Substitutions in a minibinder against a hydrogenase expression/formation protein

The target is a hydrogenase expression/formation protein from Gammaproteobacteria, possibly a single domain of it.

Target sequence: MPSPLVERLIEELNYPHLSEENFESFIQKEEFSVLFLTEQPKQFPESNDVAVILPELIKAFPKLTPAVVSTDYERELRGRYNFRAYPALVFLKQGKYLGDITKVRNWDEYMSMISDLLSKEPTCDPGIGTPVVFNPGPASCGH

Starting binder, 75 residues: SGEEEAERRRLIERAIDLYAELQRLRPGGEPVDEEEREEQRRRMRSESLENLRRLIRIFEVLIEYEKERERERRQ

Predicted complex (target, then binder):
């Protein structure tokens, strides 16, 4: 059960809530997106901190479209994006991986890290659990 | 720039005071000593006034959440 601070993002700020059913369409549609993975706040109390920080990050980087990942889908995405800790913010450009920020950071760290991430070229998904489909096209990532 | 610098100093001290209050309210939070305060001042000196105000808003929301949790534990 999400904390009141995470629920605020979905219910009051209208952040998309992503599950297997809508995840791919969301990430392909958005130019830049940031995915918020919380696990369970009781196990990772830092998720409340990031839940309050994230709206301020969006104000600072308005190109980002935020979304909250449903807790029952987070495990699939942990494998896909190969991040090692919660809470996690995973950054994408047109559905392709830019990078992640795990745990709670100081504000100046977020500013520099996100600026760097948004300036990078995206890559294929890093994850161990992502199927490798051989497709040698020049822009292909082997989904 | 003298007025801006005075405002920057005020916002930094406010942010540090809120950070220390948040640590006091959290279960297992550690007291914020003068060494930690000085490190936070150093980190915050390069921040814009807008970003300092943003940090203050973040801390205020978290503090109100922690106060509500404390009240609920007393019930």

Every structure and binding outcome here is a computed prediction, and none comes from measurement.

The first mutant combines R43→N and R54→E. Put simply, the pair is predicted to make the binder stick far less tightly. In the starting design, R43 grazes the target's N106 and D108, while R54 lies against its E56, A60 and W107 and forms a salt bridge with E56. The mutant has no reliable pose. A glutamate beside E56 may be repelled, but the two substitutions cannot be judged separately.

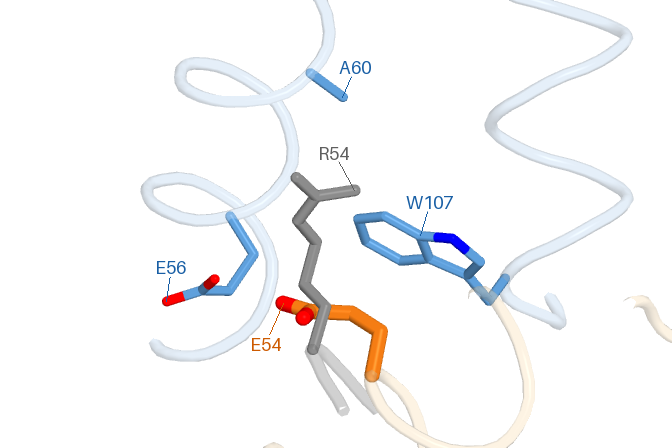
R54→E near the target's E56, A60 and W107, with the old side chain gray, the new one orange and target residues blue. Dashes in these pictures mark polar contacts in a single prediction; the text counts only contacts that most of the models share.

For the L62→A variant, the interface is predicted to bind much worse. Leucine, on the binder's third helix, rests against the target's D49 and V52, and with alanine no dependable complex emerges. A methyl group is probably too short to reach them.

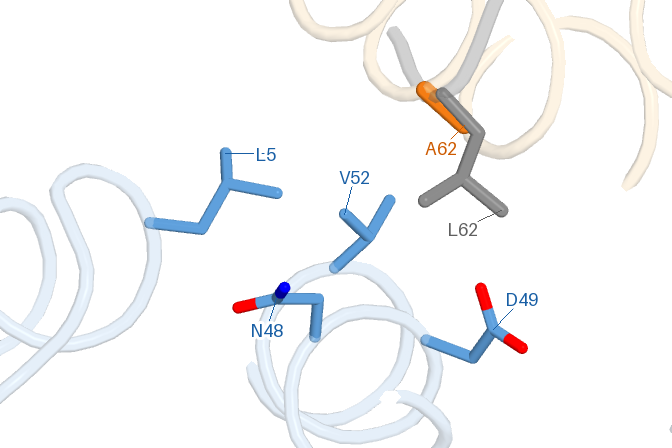
L62→A with the target's L5, N48, D49 and V52.

As a variant of the starting design, N51→D is predicted to be a stronger binder. Asparagine already touches the target's W107, and aspartate keeps that contact while adding a hydrogen bond. A carboxylate is a good acceptor for a donor such as the indole NH, which may explain the gain. This mutant becomes the running best.

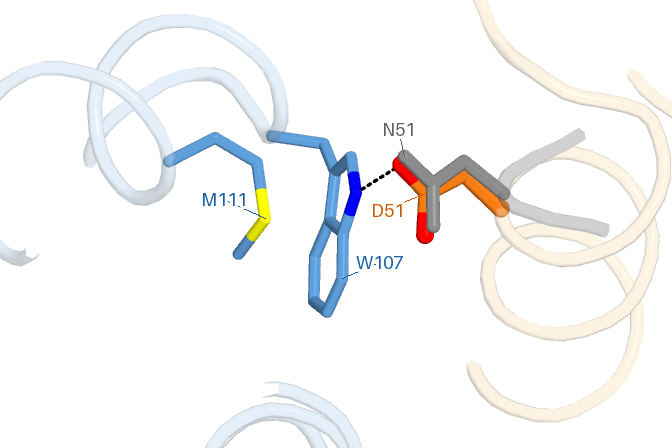
N51→D with the target's W107 and M111.

The R54→Y mutant is expected to bind far less tightly than the running best. Arginine lies along the target's E56, A60 and W107, whereas the tyrosine version cannot be placed with confidence. A broad, rigid ring may not fit where a flexible chain can bend aside.

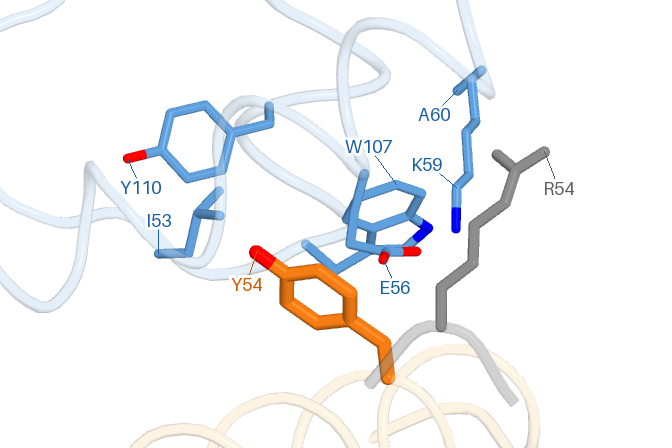
R54→Y with the target's I53, E56, K59, A60, W107 and Y110.

E47→I leaves the binder sticking about as before in the prediction. This loop glutamate sits near the like charge of the target's D108. Isoleucine removes that pairing and touches W107, while the binder's R43 gains contact with N106 and a salt bridge to D108. These apparently helpful changes bring no clear benefit, so E47 stays.

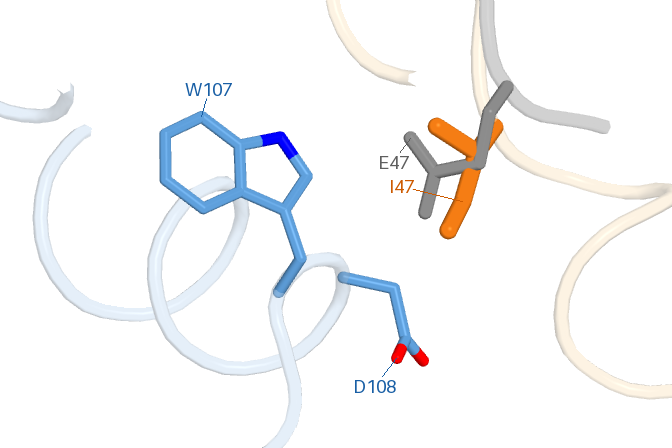
E47→I with the target's W107 and D108.

With R26→M, the modelled interface binds much worse. The loop arginine forms a salt bridge with the target's D49, which uncharged methionine cannot do, and no trustworthy pose is found. The charge pair seems to be an important anchor.

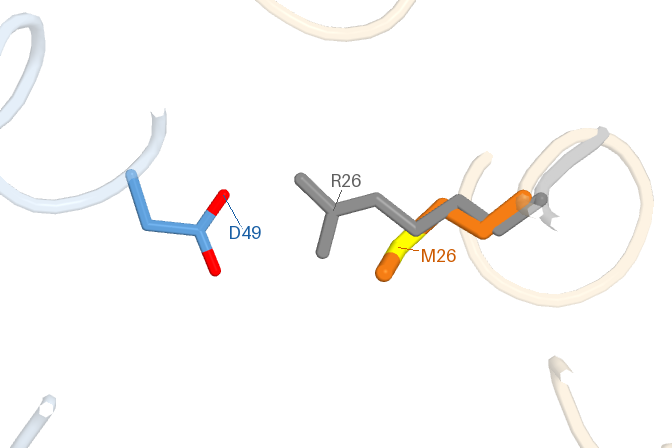
R26→M near the target's D49, with the variant laid onto the earlier design's pose.

The double mutant L55→A with R57→A is predicted to be a far weaker binder than the running best. L55 only brushes the target's W107, while R57 forms a salt bridge with E56, despite the nearby positive charge of K59. Neither alanine keeps a steady contact. The lost bridge is a plausible cause, though the leucine may matter too.

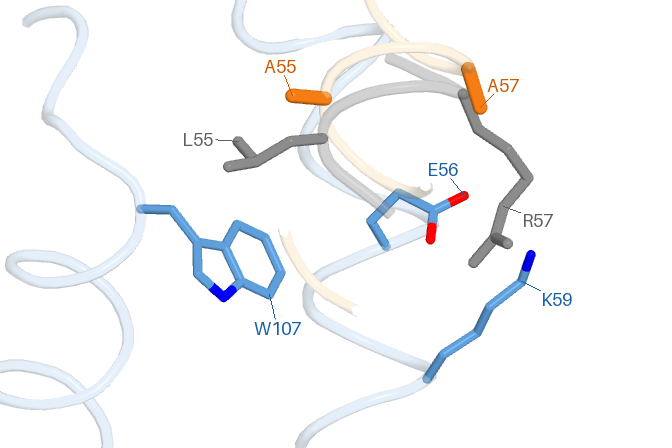
R57→A and L55→A with the target's E56, K59 and W107.

The L62→T variant is computed to bind less tightly than the running best. Where leucine meets the target's D49 and V52, the shorter threonine only skims V52. The binder's V61 picks up the target's R8, but D51 loses its hold on W107 and R54 leaves A60. A short side chain here seems to disturb the seating of the whole helix.

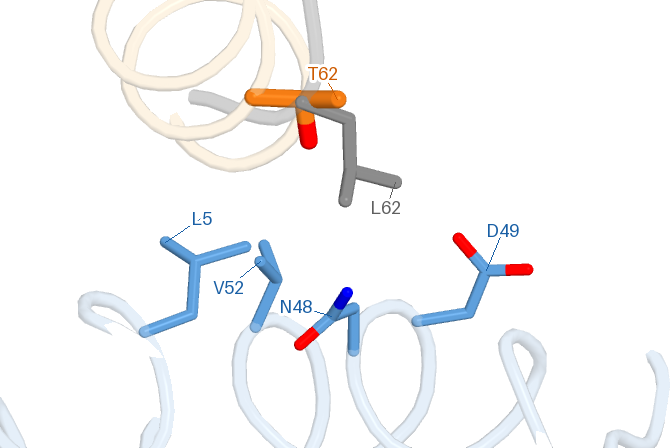
L62→T with the target's L5, N48, D49 and V52.

In short, I58→M is predicted to make the binder stick much less tightly. Isoleucine nestles among the target's V52, I53, E56 and W107. Methionine keeps the others but misses W107; the binder's D51 also loses that tryptophan, hydrogen bond included, and R54 loses A60. Both side chains are hydrophobic, so the branched shape of isoleucine is probably what suits this site.

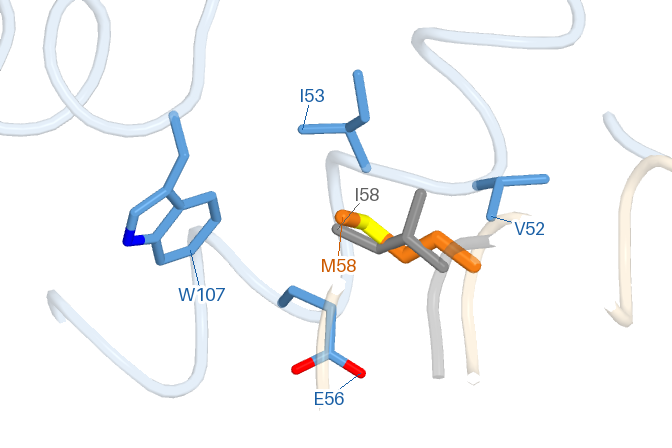
I58→M with the target's V52, I53, E56 and W107.

For the variant carrying E47→N and Y65→K, the interface is expected to bind far worse. E47 offers only its unfavorable proximity to the target's D108, but Y65 covers P4, L5 and N48 and hydrogen-bonds to N48. The mutant yields no credible pose. Losing the ring is the likelier cause, although the pair does not isolate it.

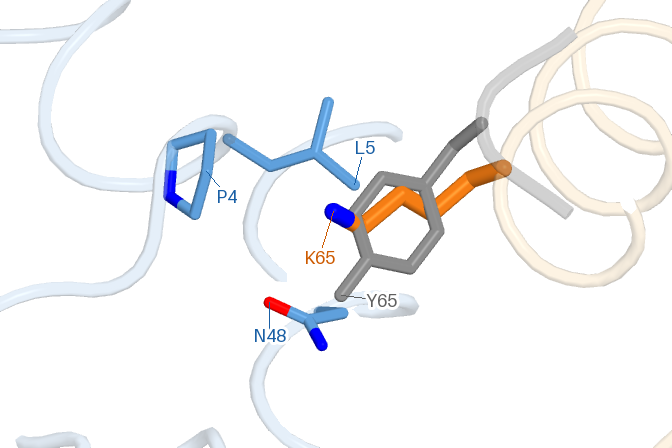
Y65→K with the target's P4, L5 and N48.

As a variant of the running best, V61→T is predicted to be about equally effective. Valine and threonine have nearly the same shape, and both touch the target's V52, so a hydroxyl appears tolerable here. Valine is retained.

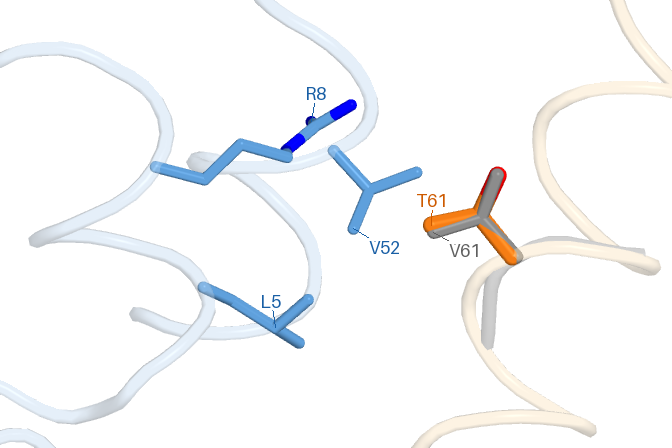
V61→T with the target's L5, R8 and V52.

The R54→A mutant is predicted to bind more tightly than the running best. Alanine gives up the target's A60 but still touches E56 and W107. Arginine's salt bridge to E56 is already absent in the running best, so little may be sacrificed, and a small side chain may let the helix settle more comfortably. The running best now carries N51→D and R54→A.

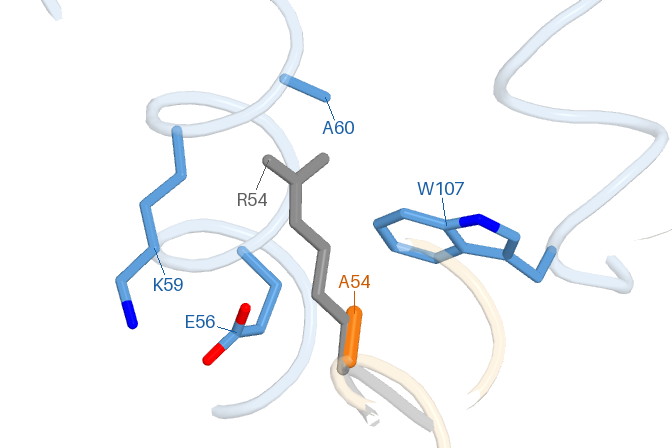
R54→A with the target's E56, K59, A60 and W107.

L62→Q makes the binder stick about as well as before, according to the prediction. Glutamine keeps leucine's contact with the target's V52 and hydrogen-bonds to D49, which leucine simply leans against. Taken with alanine and threonine, this suggests that reach matters more here than strict hydrophobicity. Leucine remains in place.

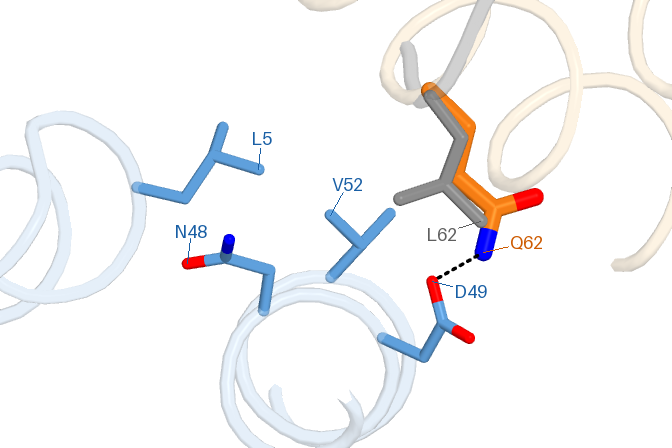
L62→Q with the target's L5, N48, D49 and V52.

When L55→Y is combined with Y65→N, the computed interface binds much worse. Tyrosine at 55 touches the target's W107, as leucine does. Asparagine at 65 keeps L5 but loses P4 and N48, including the hydrogen bond, and the binder's A54 parts from E56. The shrunken contact points toward position 65, without clearing the new tyrosine.

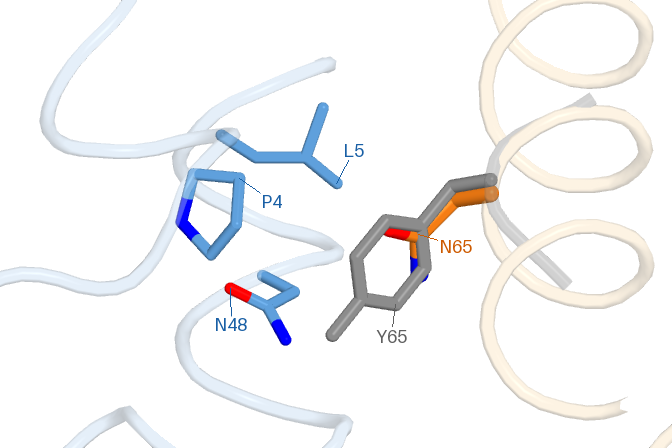
Y65→N with the target's P4, L5 and N48.

Y65→W gives a binder predicted to be roughly as effective as the running best. Tryptophan still covers the target's L5 and N48, though it loses P4 and the hydrogen bond to N48. A large aromatic face therefore seems to count for more than the hydroxyl. Tyrosine is kept.

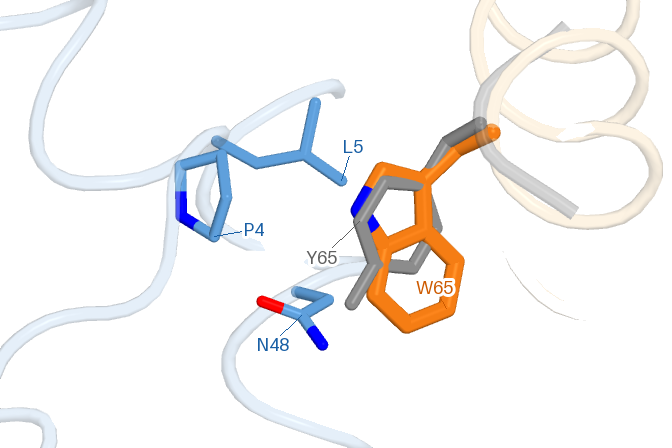
Y65→W with the target's P4, L5 and N48.

The mutant with L55→Q and E60→Q is expected to bind more tightly than the running best. Glutamine at 55 preserves leucine's contact with the target's W107, and the binder's position 60 has no steady contact before or after. Elsewhere, its R43 comes to rest against the target's D108. Removing a negative charge might help against this acidic surface, but the contacts do not clearly explain the gain or assign it to either substitution. Both join the running best.

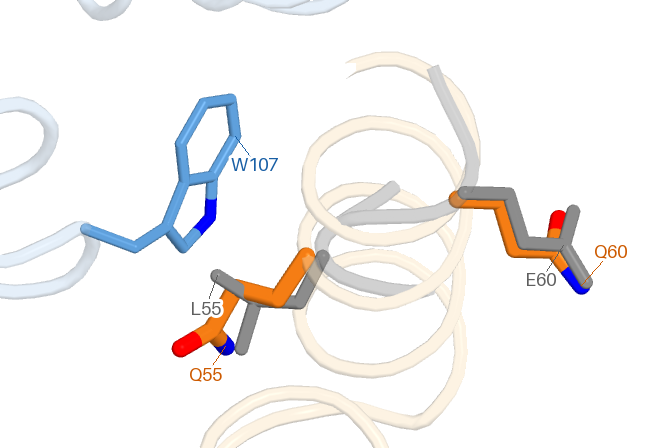
L55→Q and E60→Q with the target's W107.

Together, Q55→Y and Y65→K are predicted to make the binder stick far less tightly. In the running best, Q55 touches the target's W107 and Y65 lies over P4, L5 and N48; the mutant has no convincing pose. This again fits a need for a ring at 65, though tyrosine at 55 could share the blame.

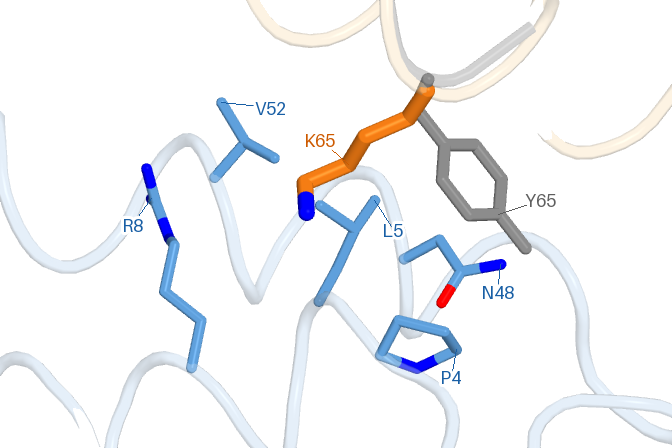
Y65→K with the target's P4, L5, R8, N48 and V52, with the variant laid onto the earlier design's pose.

For the D33→T variant, the modelled interface binds much the same. Neither side chain at this loop position makes a lasting contact with the target. The binder's R43 loses its contact with D108 at no evident cost, and the substitution is not carried forward.

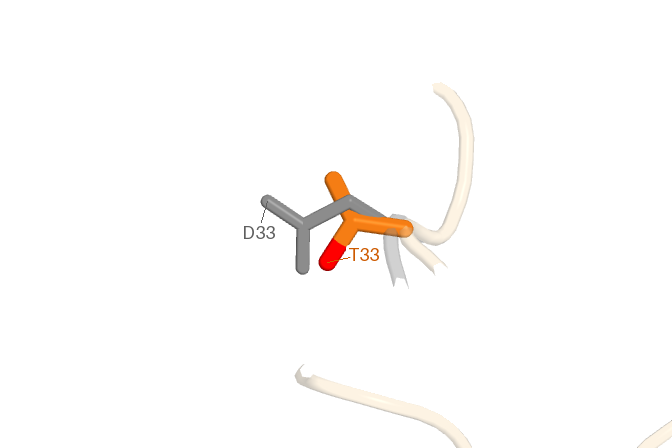
D33→T, with no target residue close enough to be drawn.

Set against the running best, A54→G is predicted to be a far weaker binder. Alanine touches the target's E56 and W107, while glycine only glances off W107. The binder's D51 loses its contact and hydrogen bond with W107 and, along with E47, moves against the like-charged D108, which R43 leaves. A new hydrogen bond from Q55 to the backbone of W107 does not compensate. The methyl group probably both fills space and steadies the helix, so alanine stays.

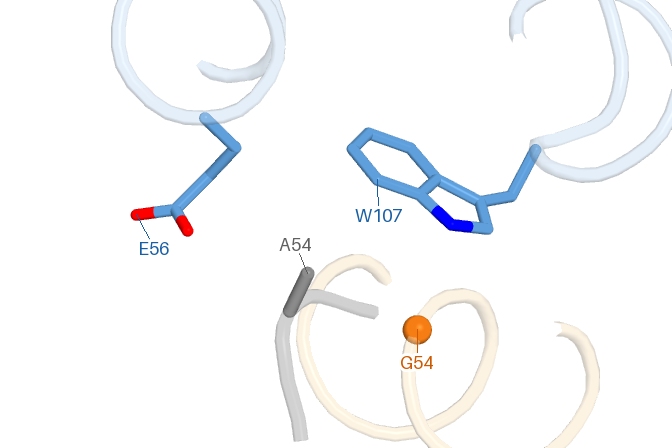
A54→G with the target's E56 and W107.

The best design overall carries N51→D, R54→A, L55→Q and E60→Q. It has a confidently modelled interface and is predicted to bind far better than the starting design.

Final sequence: SGEEEAERRRLIERAIDLYAELQRLRPGGEPVDEEEREEQRRRMRSESLEDLRAQIRIFQVLIEYEKERERERRQ

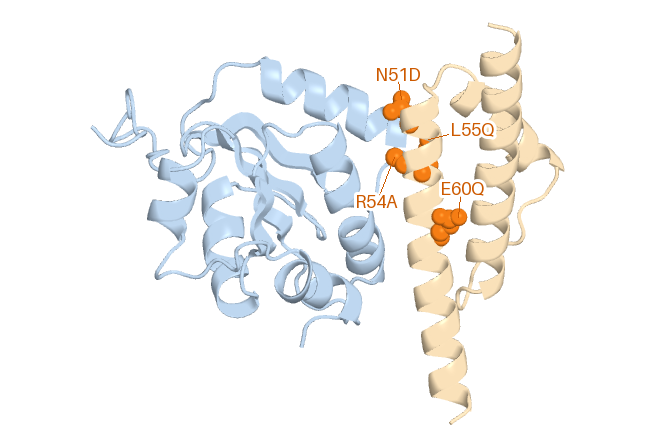
The whole final complex, with the target pale blue, the binder pale orange and side chains that differ from the start as orange spheres.

The predictions favor a binder whose third helix runs from the target's W107, across V52, to L5 and N48. At the W107 end, they favor a hydrogen-bonding aspartate at binder position 51 and a small alanine at 54, followed by a branched isoleucine at 58 in the middle. Position 62 does best with the reach of leucine or glutamine, and 65 with a large aromatic ring. Arginine at 26 pairs with the target's D49, and arginine at 57 with E56, though the latter is tested only alongside another substitution. Glutamines at 55 and 60 are favored as a pair, while 33, 47 and 61 each tolerate the single substitution tried.

The predictions argue against glycine or tyrosine at 54, methionine at 26 or 58, and short side chains at 62. On the less certain evidence of double mutants, they also discourage glutamate at 54 and lysine or asparagine at 65.